# A minibinder for ribosomal protein bL9

Target, large ribosomal subunit protein bL9 from Verrucomicrobiota: MAKTDVILIKKVDGLGGEADQATVAAGYARNYLIPQGYAIPLTNANKRRVDSLRDRRQKRETEELNHAKELQGSLGKLILNIRMKTGEDGKMFGSVTSQVIAEELMSQFELELERRKILLPEPIKFAGEHLIEIRLHTDVTANLKVVIEGSAPILTAAE

Starting minibinder, 65 residues: SEEEEKQRAMQKLFRRFLRVVLKLKESQGEKRRELHKRFLKALDEGNYEAMEKVYREAKKAVREQ

Predicted starting complex, target first:
């Protein structure tokens, strides 16, 4: 039976997912996969184009991982200062949420980060030093030191 | 204290460095990584002069891209 190579545009049960190469019966490709929009033919010119696209995707994914590791190192040594109004006992009149932390990271470092990546189980309600986790990438988590300064001047510097 | 002032100055330069180095495009990813590594090493060593040198190199790289 004659066989041909195709690139899947969509997931096809038993063959693979989007962008996967598959070897199938020529009639199946010609009469079903290609007309229905599940695949395109793999020619020498098209194969080189697909390989180039896959290489670019892989290089981009590698760069993203390396960038996350760079940020992990930087965030581990950085101190994020946030000023908040507090009462006499250091309890804040509001709270520092993951949204607030994301906004401060963008404001102070131009670092765009989704709030859901900031792993803060409860909003911070007290001034002082706090250590939070940030998921930068699937395999990369950073620890960020957040120092929340109360409404009064920094008295510890005077002491 | 004198030590606290030095730490504040290093943190301030660190923030300025990050704002600059993050502007390097993906095409200069190797340059960005090299500058970042050198800066963090200088920071660990408390070498403010080295930190400034890397910061100036980062500004030049952004200007020239």
């Amino acid at each position: 039976m004659a066989k041909t190579d195709v690139i899947l545009i969509k997931k096809v049960d038993g063959l693979g997912g989007e962008a996967d190469q598959a070897t199938v019966a020529a009639g199946y490709a010609r009469n079903y996969l290609i007309p229905q929009g599940y695949a395109i033919p793999l020619t020498n010119a098209n194969k080189r184009r697909v390989d180039s696209l896959r290489d670019r995707r892989q290089k981009r994914e590698t760069e993203e991982l390396n960038h996350a590791k760079e940020l992990q190192g930087s965030l581990g040594k950085l101190i994020l200062n946030i000023r908040m109004k507090t009462g006499e006992d250091g309890k804040m009149f509001g709270s520092v949420t993951s949204q607030v932390i994301a906004e401060e990271l963008m404001s102070q470092f131009e670092l765009e980060l989704e709030r859901r990546k900031i792993l803060l189980p409860e909003p911070i309600k007290f001034a002082g030093e706090h250590l939070i986790e940030i998921r930068l990438h699937t395999d990369v988590t950073a620890n960020l030191k957040v120092v929340i300064e109360g409404s009064a001047p920094i008295l510890t510097a005077a002491e | 204290s004198e030590e606290e002032e030095k730490q504040r100055a290093m943190q301030k330069l660190f923030r300025r460095f990050l704002r600059v180095v993050l502007k390097l495009k993906e095409s200069q990813g190797e340059k960005r990584r090299e500058l970042h590594k050198r800066f963090l090493k200088a920071l660990d060593e408390g070498n403010y002069e080295a930190m400034e040198k890397v910061y100036r190199e980062a500004k030049k790289a952004v200007r020239e891209q």

The site follows a target helix from acidic E63 and E70 past G73 and S74 to K77. It also takes in the loop residues L78 and I79 and a patch around F109. Binder helix 2 lies along the target helix, while binder helix 1 reaches across L78 and F109.

Every structure and outcome here is a computed prediction, with no experiment to confirm it. Each step makes a mutation in the running best, initially the starting minibinder, and only improvements are carried forward.

## The middle of helix 2 and the connecting loop

Problem 1. What does H36T do in helix 2?

Solution. The modelled interaction gets much weaker. Binder H36 rests against target E70 and hydrogen-bonds to target S74, whereas the threonine variant has no reliable placement. The short, branched side chain may be unable to reach the serine.

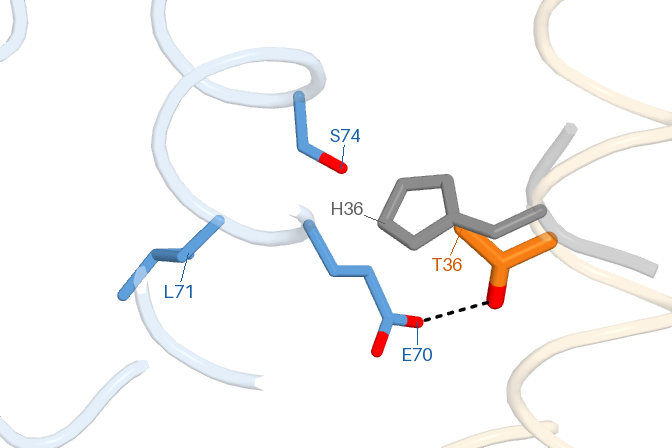
H36T, with the old side chain in gray, the new one in orange and target E70, L71 and S74 in blue. Throughout, dashed lines are the polar contacts of just the one model drawn; the text follows the consensus of the predictions, so the two can differ.

Problem 2. How does the loop mutation S27P fare?

Solution. Predicted strength is essentially unchanged, so S27 stays. Neither serine nor proline keeps in steady contact with the target. Binder R33 loses its salt bridge to target E63, at no evident cost.

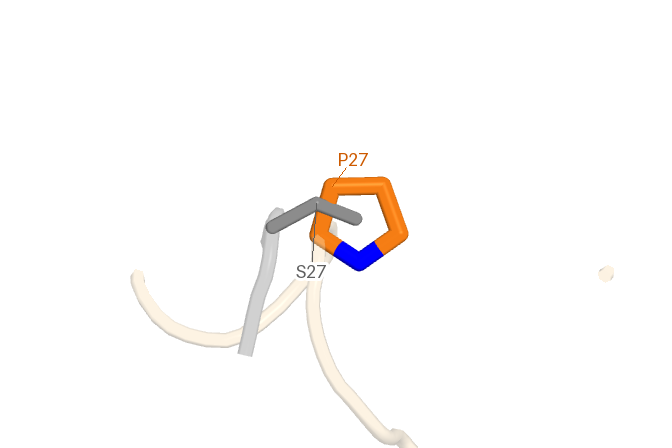
S27P, with no target residue close enough to draw.

Problem 3. Back in helix 2, what follows from H36Y?

Solution. It weakens the modelled interaction. Tyrosine offers a ring and a polar group, as histidine does, but the complex becomes uncertain. Its greater length probably suits the space beside target E70 and S74 poorly.

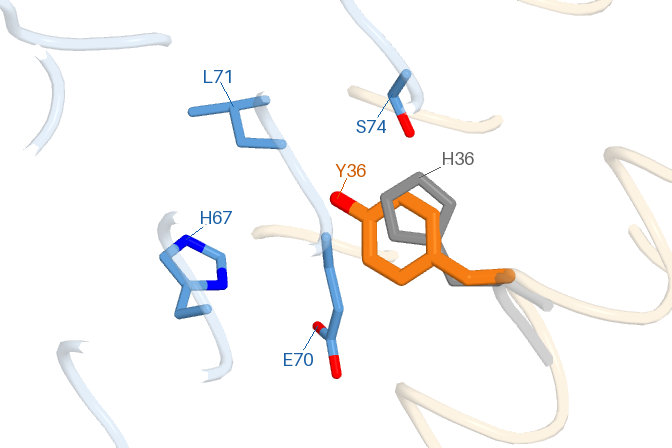
H36Y beside target H67, E70, L71 and S74.

## The acidic patch

Problem 4. What happens with R32Y, early in helix 2?

Solution. The computed interaction gets weaker. Binder R32 forms salt bridges with target E63 and E70 and lies against target H67. The variant cannot be placed with confidence, plausibly because neutral tyrosine cannot replace those charge pairs.

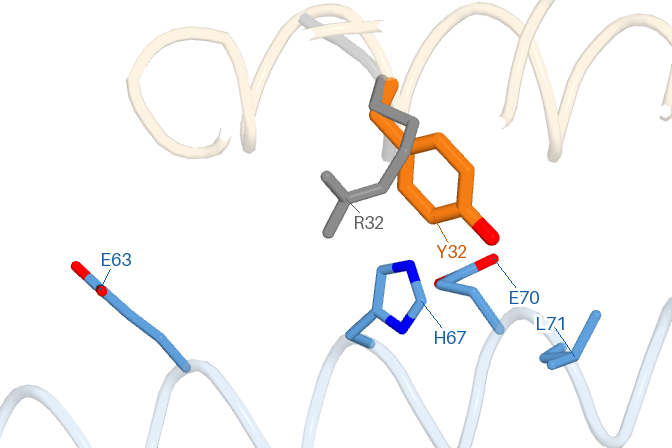
R32Y with target E63, H67, E70 and L71.

Problem 5. How does R32Q compare with the running best?

Solution. Predicted binding falls sharply, and no dependable arrangement emerges. Glutamine is polar but shorter than arginine and uncharged, so it likely serves the target's glutamates poorly. The contacts do not explain why it costs more than tyrosine.

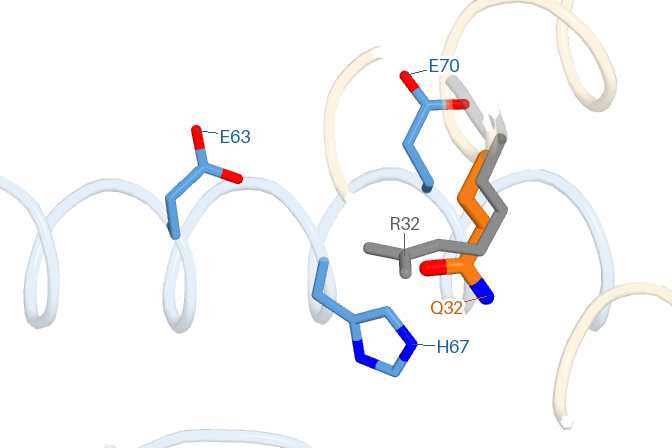
R32Q near target E63, H67 and E70.

Problem 6. What about R32K?

Solution. The modelled interaction is weaker, and R32 stays. Lysine retains the positive charge, yet the binder's position is uncertain. This suggests that spanning target E63 and E70 also takes arginine's reach and broad guanidinium group.

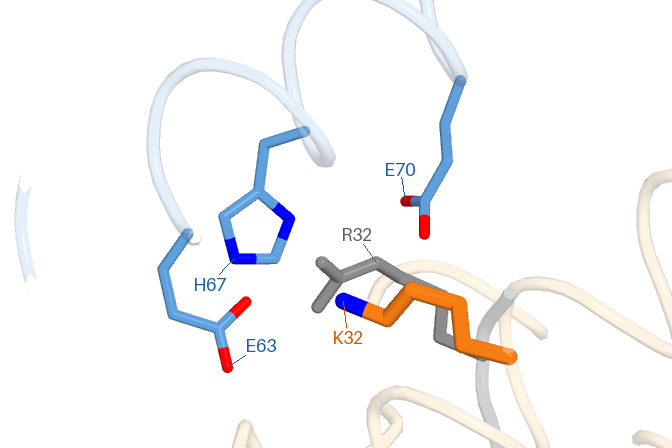
R32K facing target E63, H67 and E70.

## Late helix 2 and the F109 patch

Problem 7. What is the effect of D44L in helix 2?

Solution. The result is a far weaker modelled interaction. Binder D44 makes a salt bridge with target K77, while the leucine variant finds no convincing fit. A hydrocarbon side chain presumably leaves the lysine's charge without its partner.

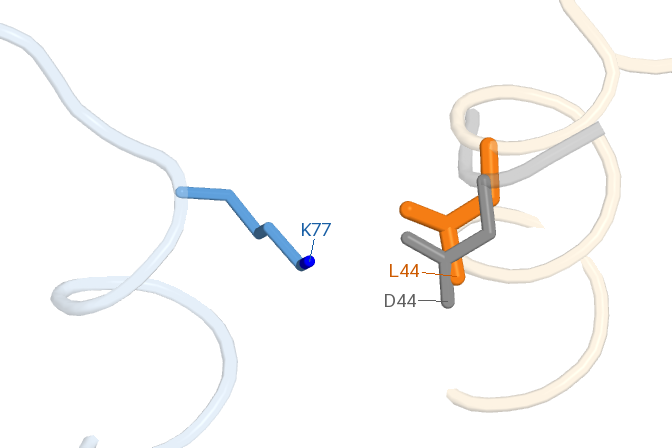
D44L next to target K77.

Problem 8. A turn earlier, what does L40Y do?

Solution. Computed binding weakens greatly. Binder L40 sits against target G73 and S74, small residues that let the helices approach closely. Tyrosine may be too bulky for that gap, and its variant has no reliable placement.

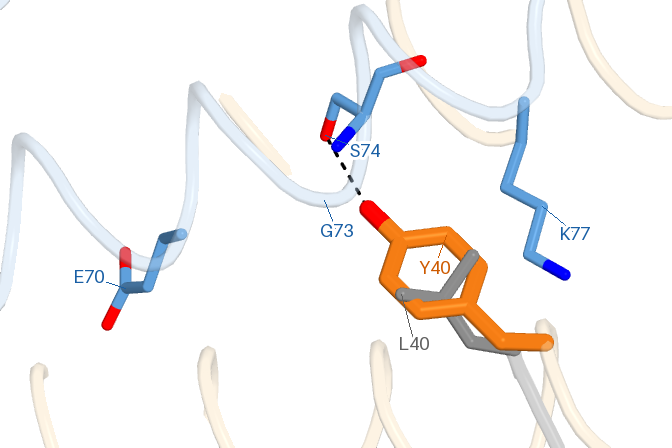
L40Y with target E70, G73, S74 and K77.

Problem 9. In helix 1, how does R19N fare?

Solution. The modelled interaction gets much weaker. Binder R19 lies against target Q108 and F109, hydrogen-bonds to the target backbone at S107 and Q108, and pairs with target E110. Short, neutral asparagine probably cannot cover this stretch, and the complex becomes uncertain. The starting design remains the running best.

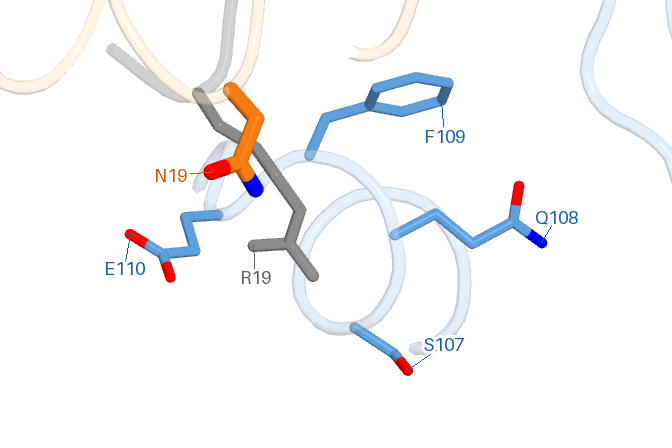
R19N alongside target S107, Q108, F109 and E110.

## Around target S74

Problem 10. What comes of H36N in helix 2?

Solution. The modelled interaction gets stronger, and H36N joins the running best. Asparagine keeps the hydrogen bond to target S74, although the packing against target E70 goes and binder L18 loses touch with target S74. Asparagine can place a polar group at about the reach of histidine's nearer ring nitrogen, which may explain why it suits a position where threonine and tyrosine do not.

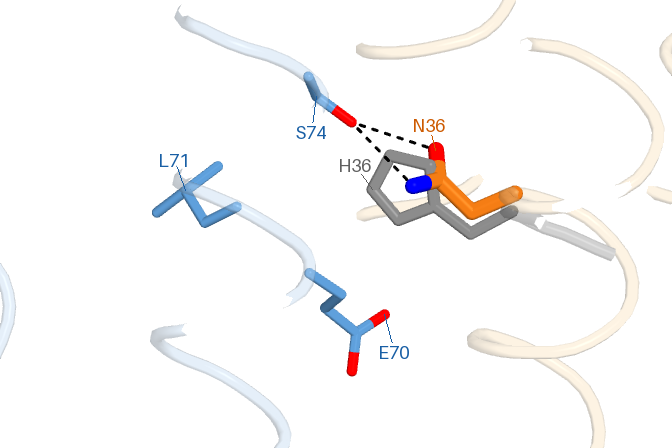
H36N beside target E70, L71 and S74.

Problem 11. What does F14G do in helix 1?

Solution. Predicted binding becomes much stronger, making the running best F14G+H36N. Binder F14 lies against target S74, K77 and L78, whereas glycine only grazes L78. Meanwhile, binder Q11 gains packing against target L78, and binder N36 gains a hydrogen bond to the backbone of target E70. Glycine usually destabilizes a helix, but removing the ring may let both helices seat better.

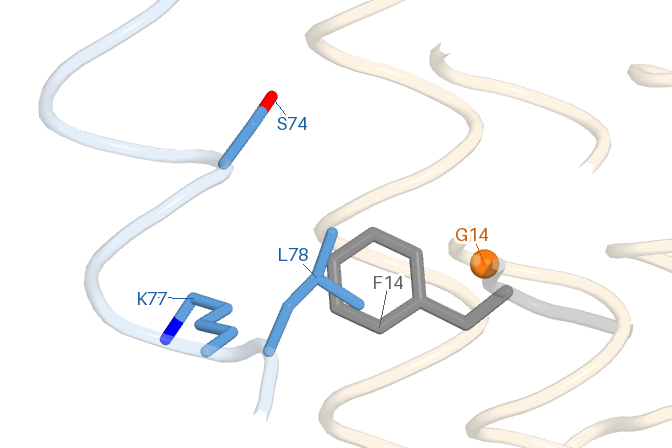
F14G with target S74, K77 and L78.

## Along helix 1

Problem 12. How does E5R, early in helix 1, affect the design?

Solution. The modelled interaction holds about level, so E5 stays. Neither side chain has a lasting target contact, which likely explains why reversing the charge matters little. Binder R15 loses its hydrogen bond to the backbone of target I79 without an apparent penalty.

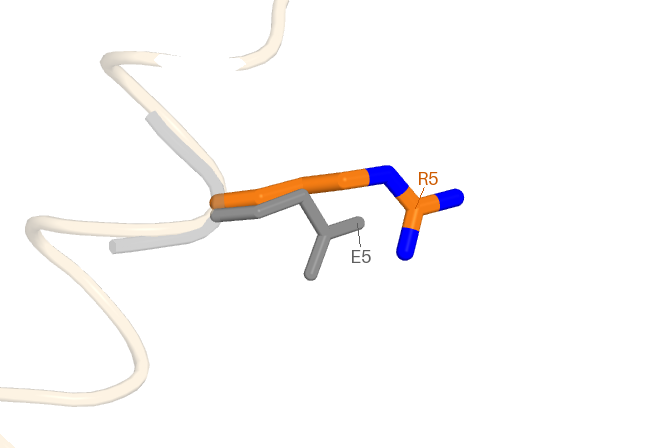
E5R, with no target residue near enough to appear.

Problem 13. Further along, what follows from R19Y?

Solution. It greatly weakens the computed interaction. In the running best, binder R19 rests against target F109 and E110, but the tyrosine variant cannot be placed reliably. Together with R19N, this suggests a need for a long, flexible, positive side chain beside the acidic E110.

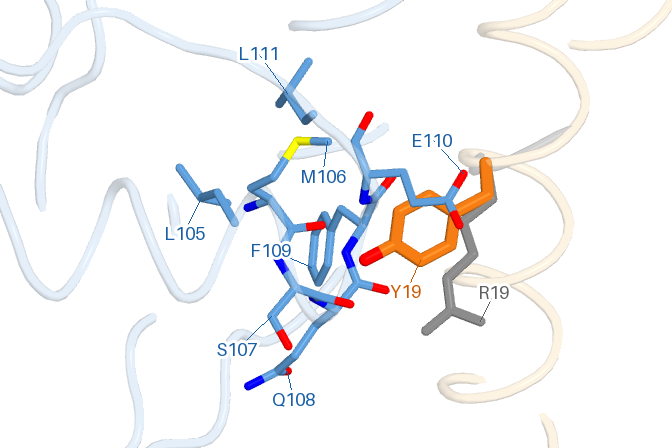
R19Y laid onto the earlier design's pose, with target residues L105 through L111.

## Around target K77 and the adjoining loop

Problem 14. What happens with L43F in helix 2?

Solution. The modelled interaction strengthens, and L43F is carried forward. Leucine and phenylalanine both lie against target K77, but the ring may offer a broader surface to the lysine's hydrocarbon stem. The gain comes even though binder L40 loses contact with target S74 and K77, and binder R15 loses its hydrogen bond to the backbone of target I79.

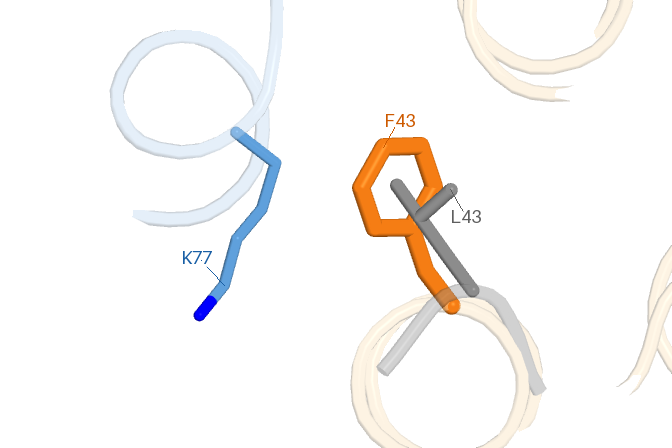
L43F next to target K77.

Problem 15. At the same position, what does F43E do?

Solution. Predicted binding gets far weaker. The ring that covers target K77 is gone, and no trustworthy arrangement remains. Although glutamate could in principle pair with lysine, this position appears to need nonpolar surface, and another acid may repel binder D44. F43 stays.

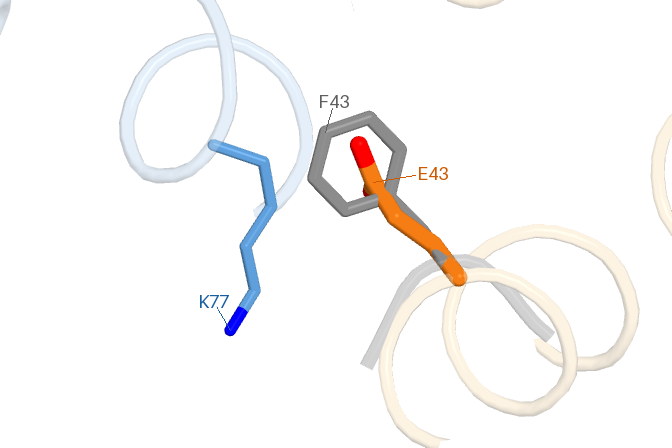
F43E laid onto the earlier design's pose, beside target K77.

Problem 16. How does R15K fare in helix 1?

Solution. The modelled interaction is about as strong as before, so R15 stays. Binder R15 rests against target F109. Lysine keeps that contact, touches target L78, and hydrogen-bonds to target Q108 and the backbone of target I79. The contacts do not explain why these additions bring no gain.

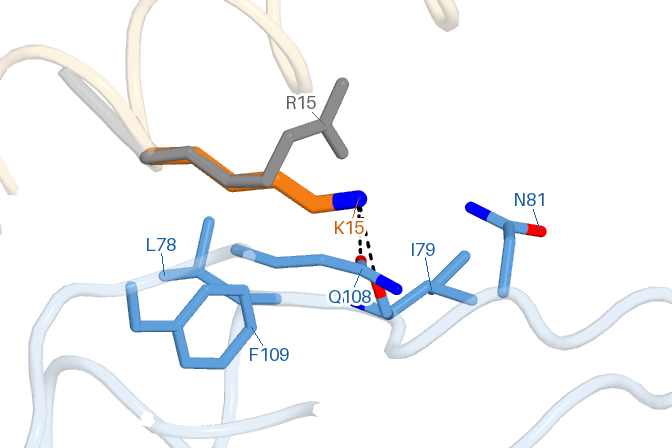
R15K with target L78, I79, N81, Q108 and F109.

## The whole interface

The overall best is F14G+H36N+L43F, with a confidently predicted interface and a much stronger modelled interaction than the start.

Its sequence: SEEEEKQRAMQKLGRRFLRVVLKLKESQGEKRRELNKRFLKAFDEGNYEAMEKVYREAKKAVREQ

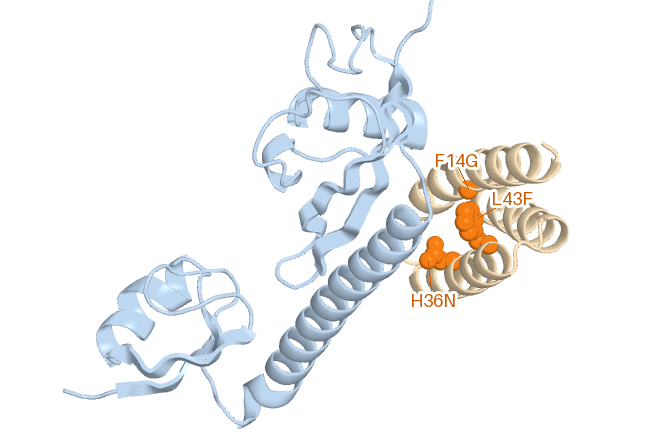
The final complex, with the target in pale blue, the binder in pale orange and the F14G+H36N+L43F changes as orange spheres.

On binder helix 2, the predictions favor arginines at 32 and 33 facing target E63 and E70, and a compact hydrogen-bonding asparagine at 36 for target S74. Leucine at 40 fits against target G73, while target K77 is best met by an aromatic ring at 43 and an acid at 44.

On binder helix 1, they favor glycine over phenylalanine at 14, arginine at 19 beside target F109 and E110, and either arginine or lysine at 15. Binder Q11 hydrogen-bonds to the target backbone at K77 and I79, and binder L18 and L22 cover the target's nonpolar L71, L78, F109 and L111. The roles of binder Q11, L18, L22 and R33 rest on modelled contacts alone, since no step mutates them.

The predictions disfavor replacing binder R19 or R32, putting threonine or tyrosine at 36, crowding 40 with tyrosine, placing an acid at 43, or trading the acid at 44 for leucine.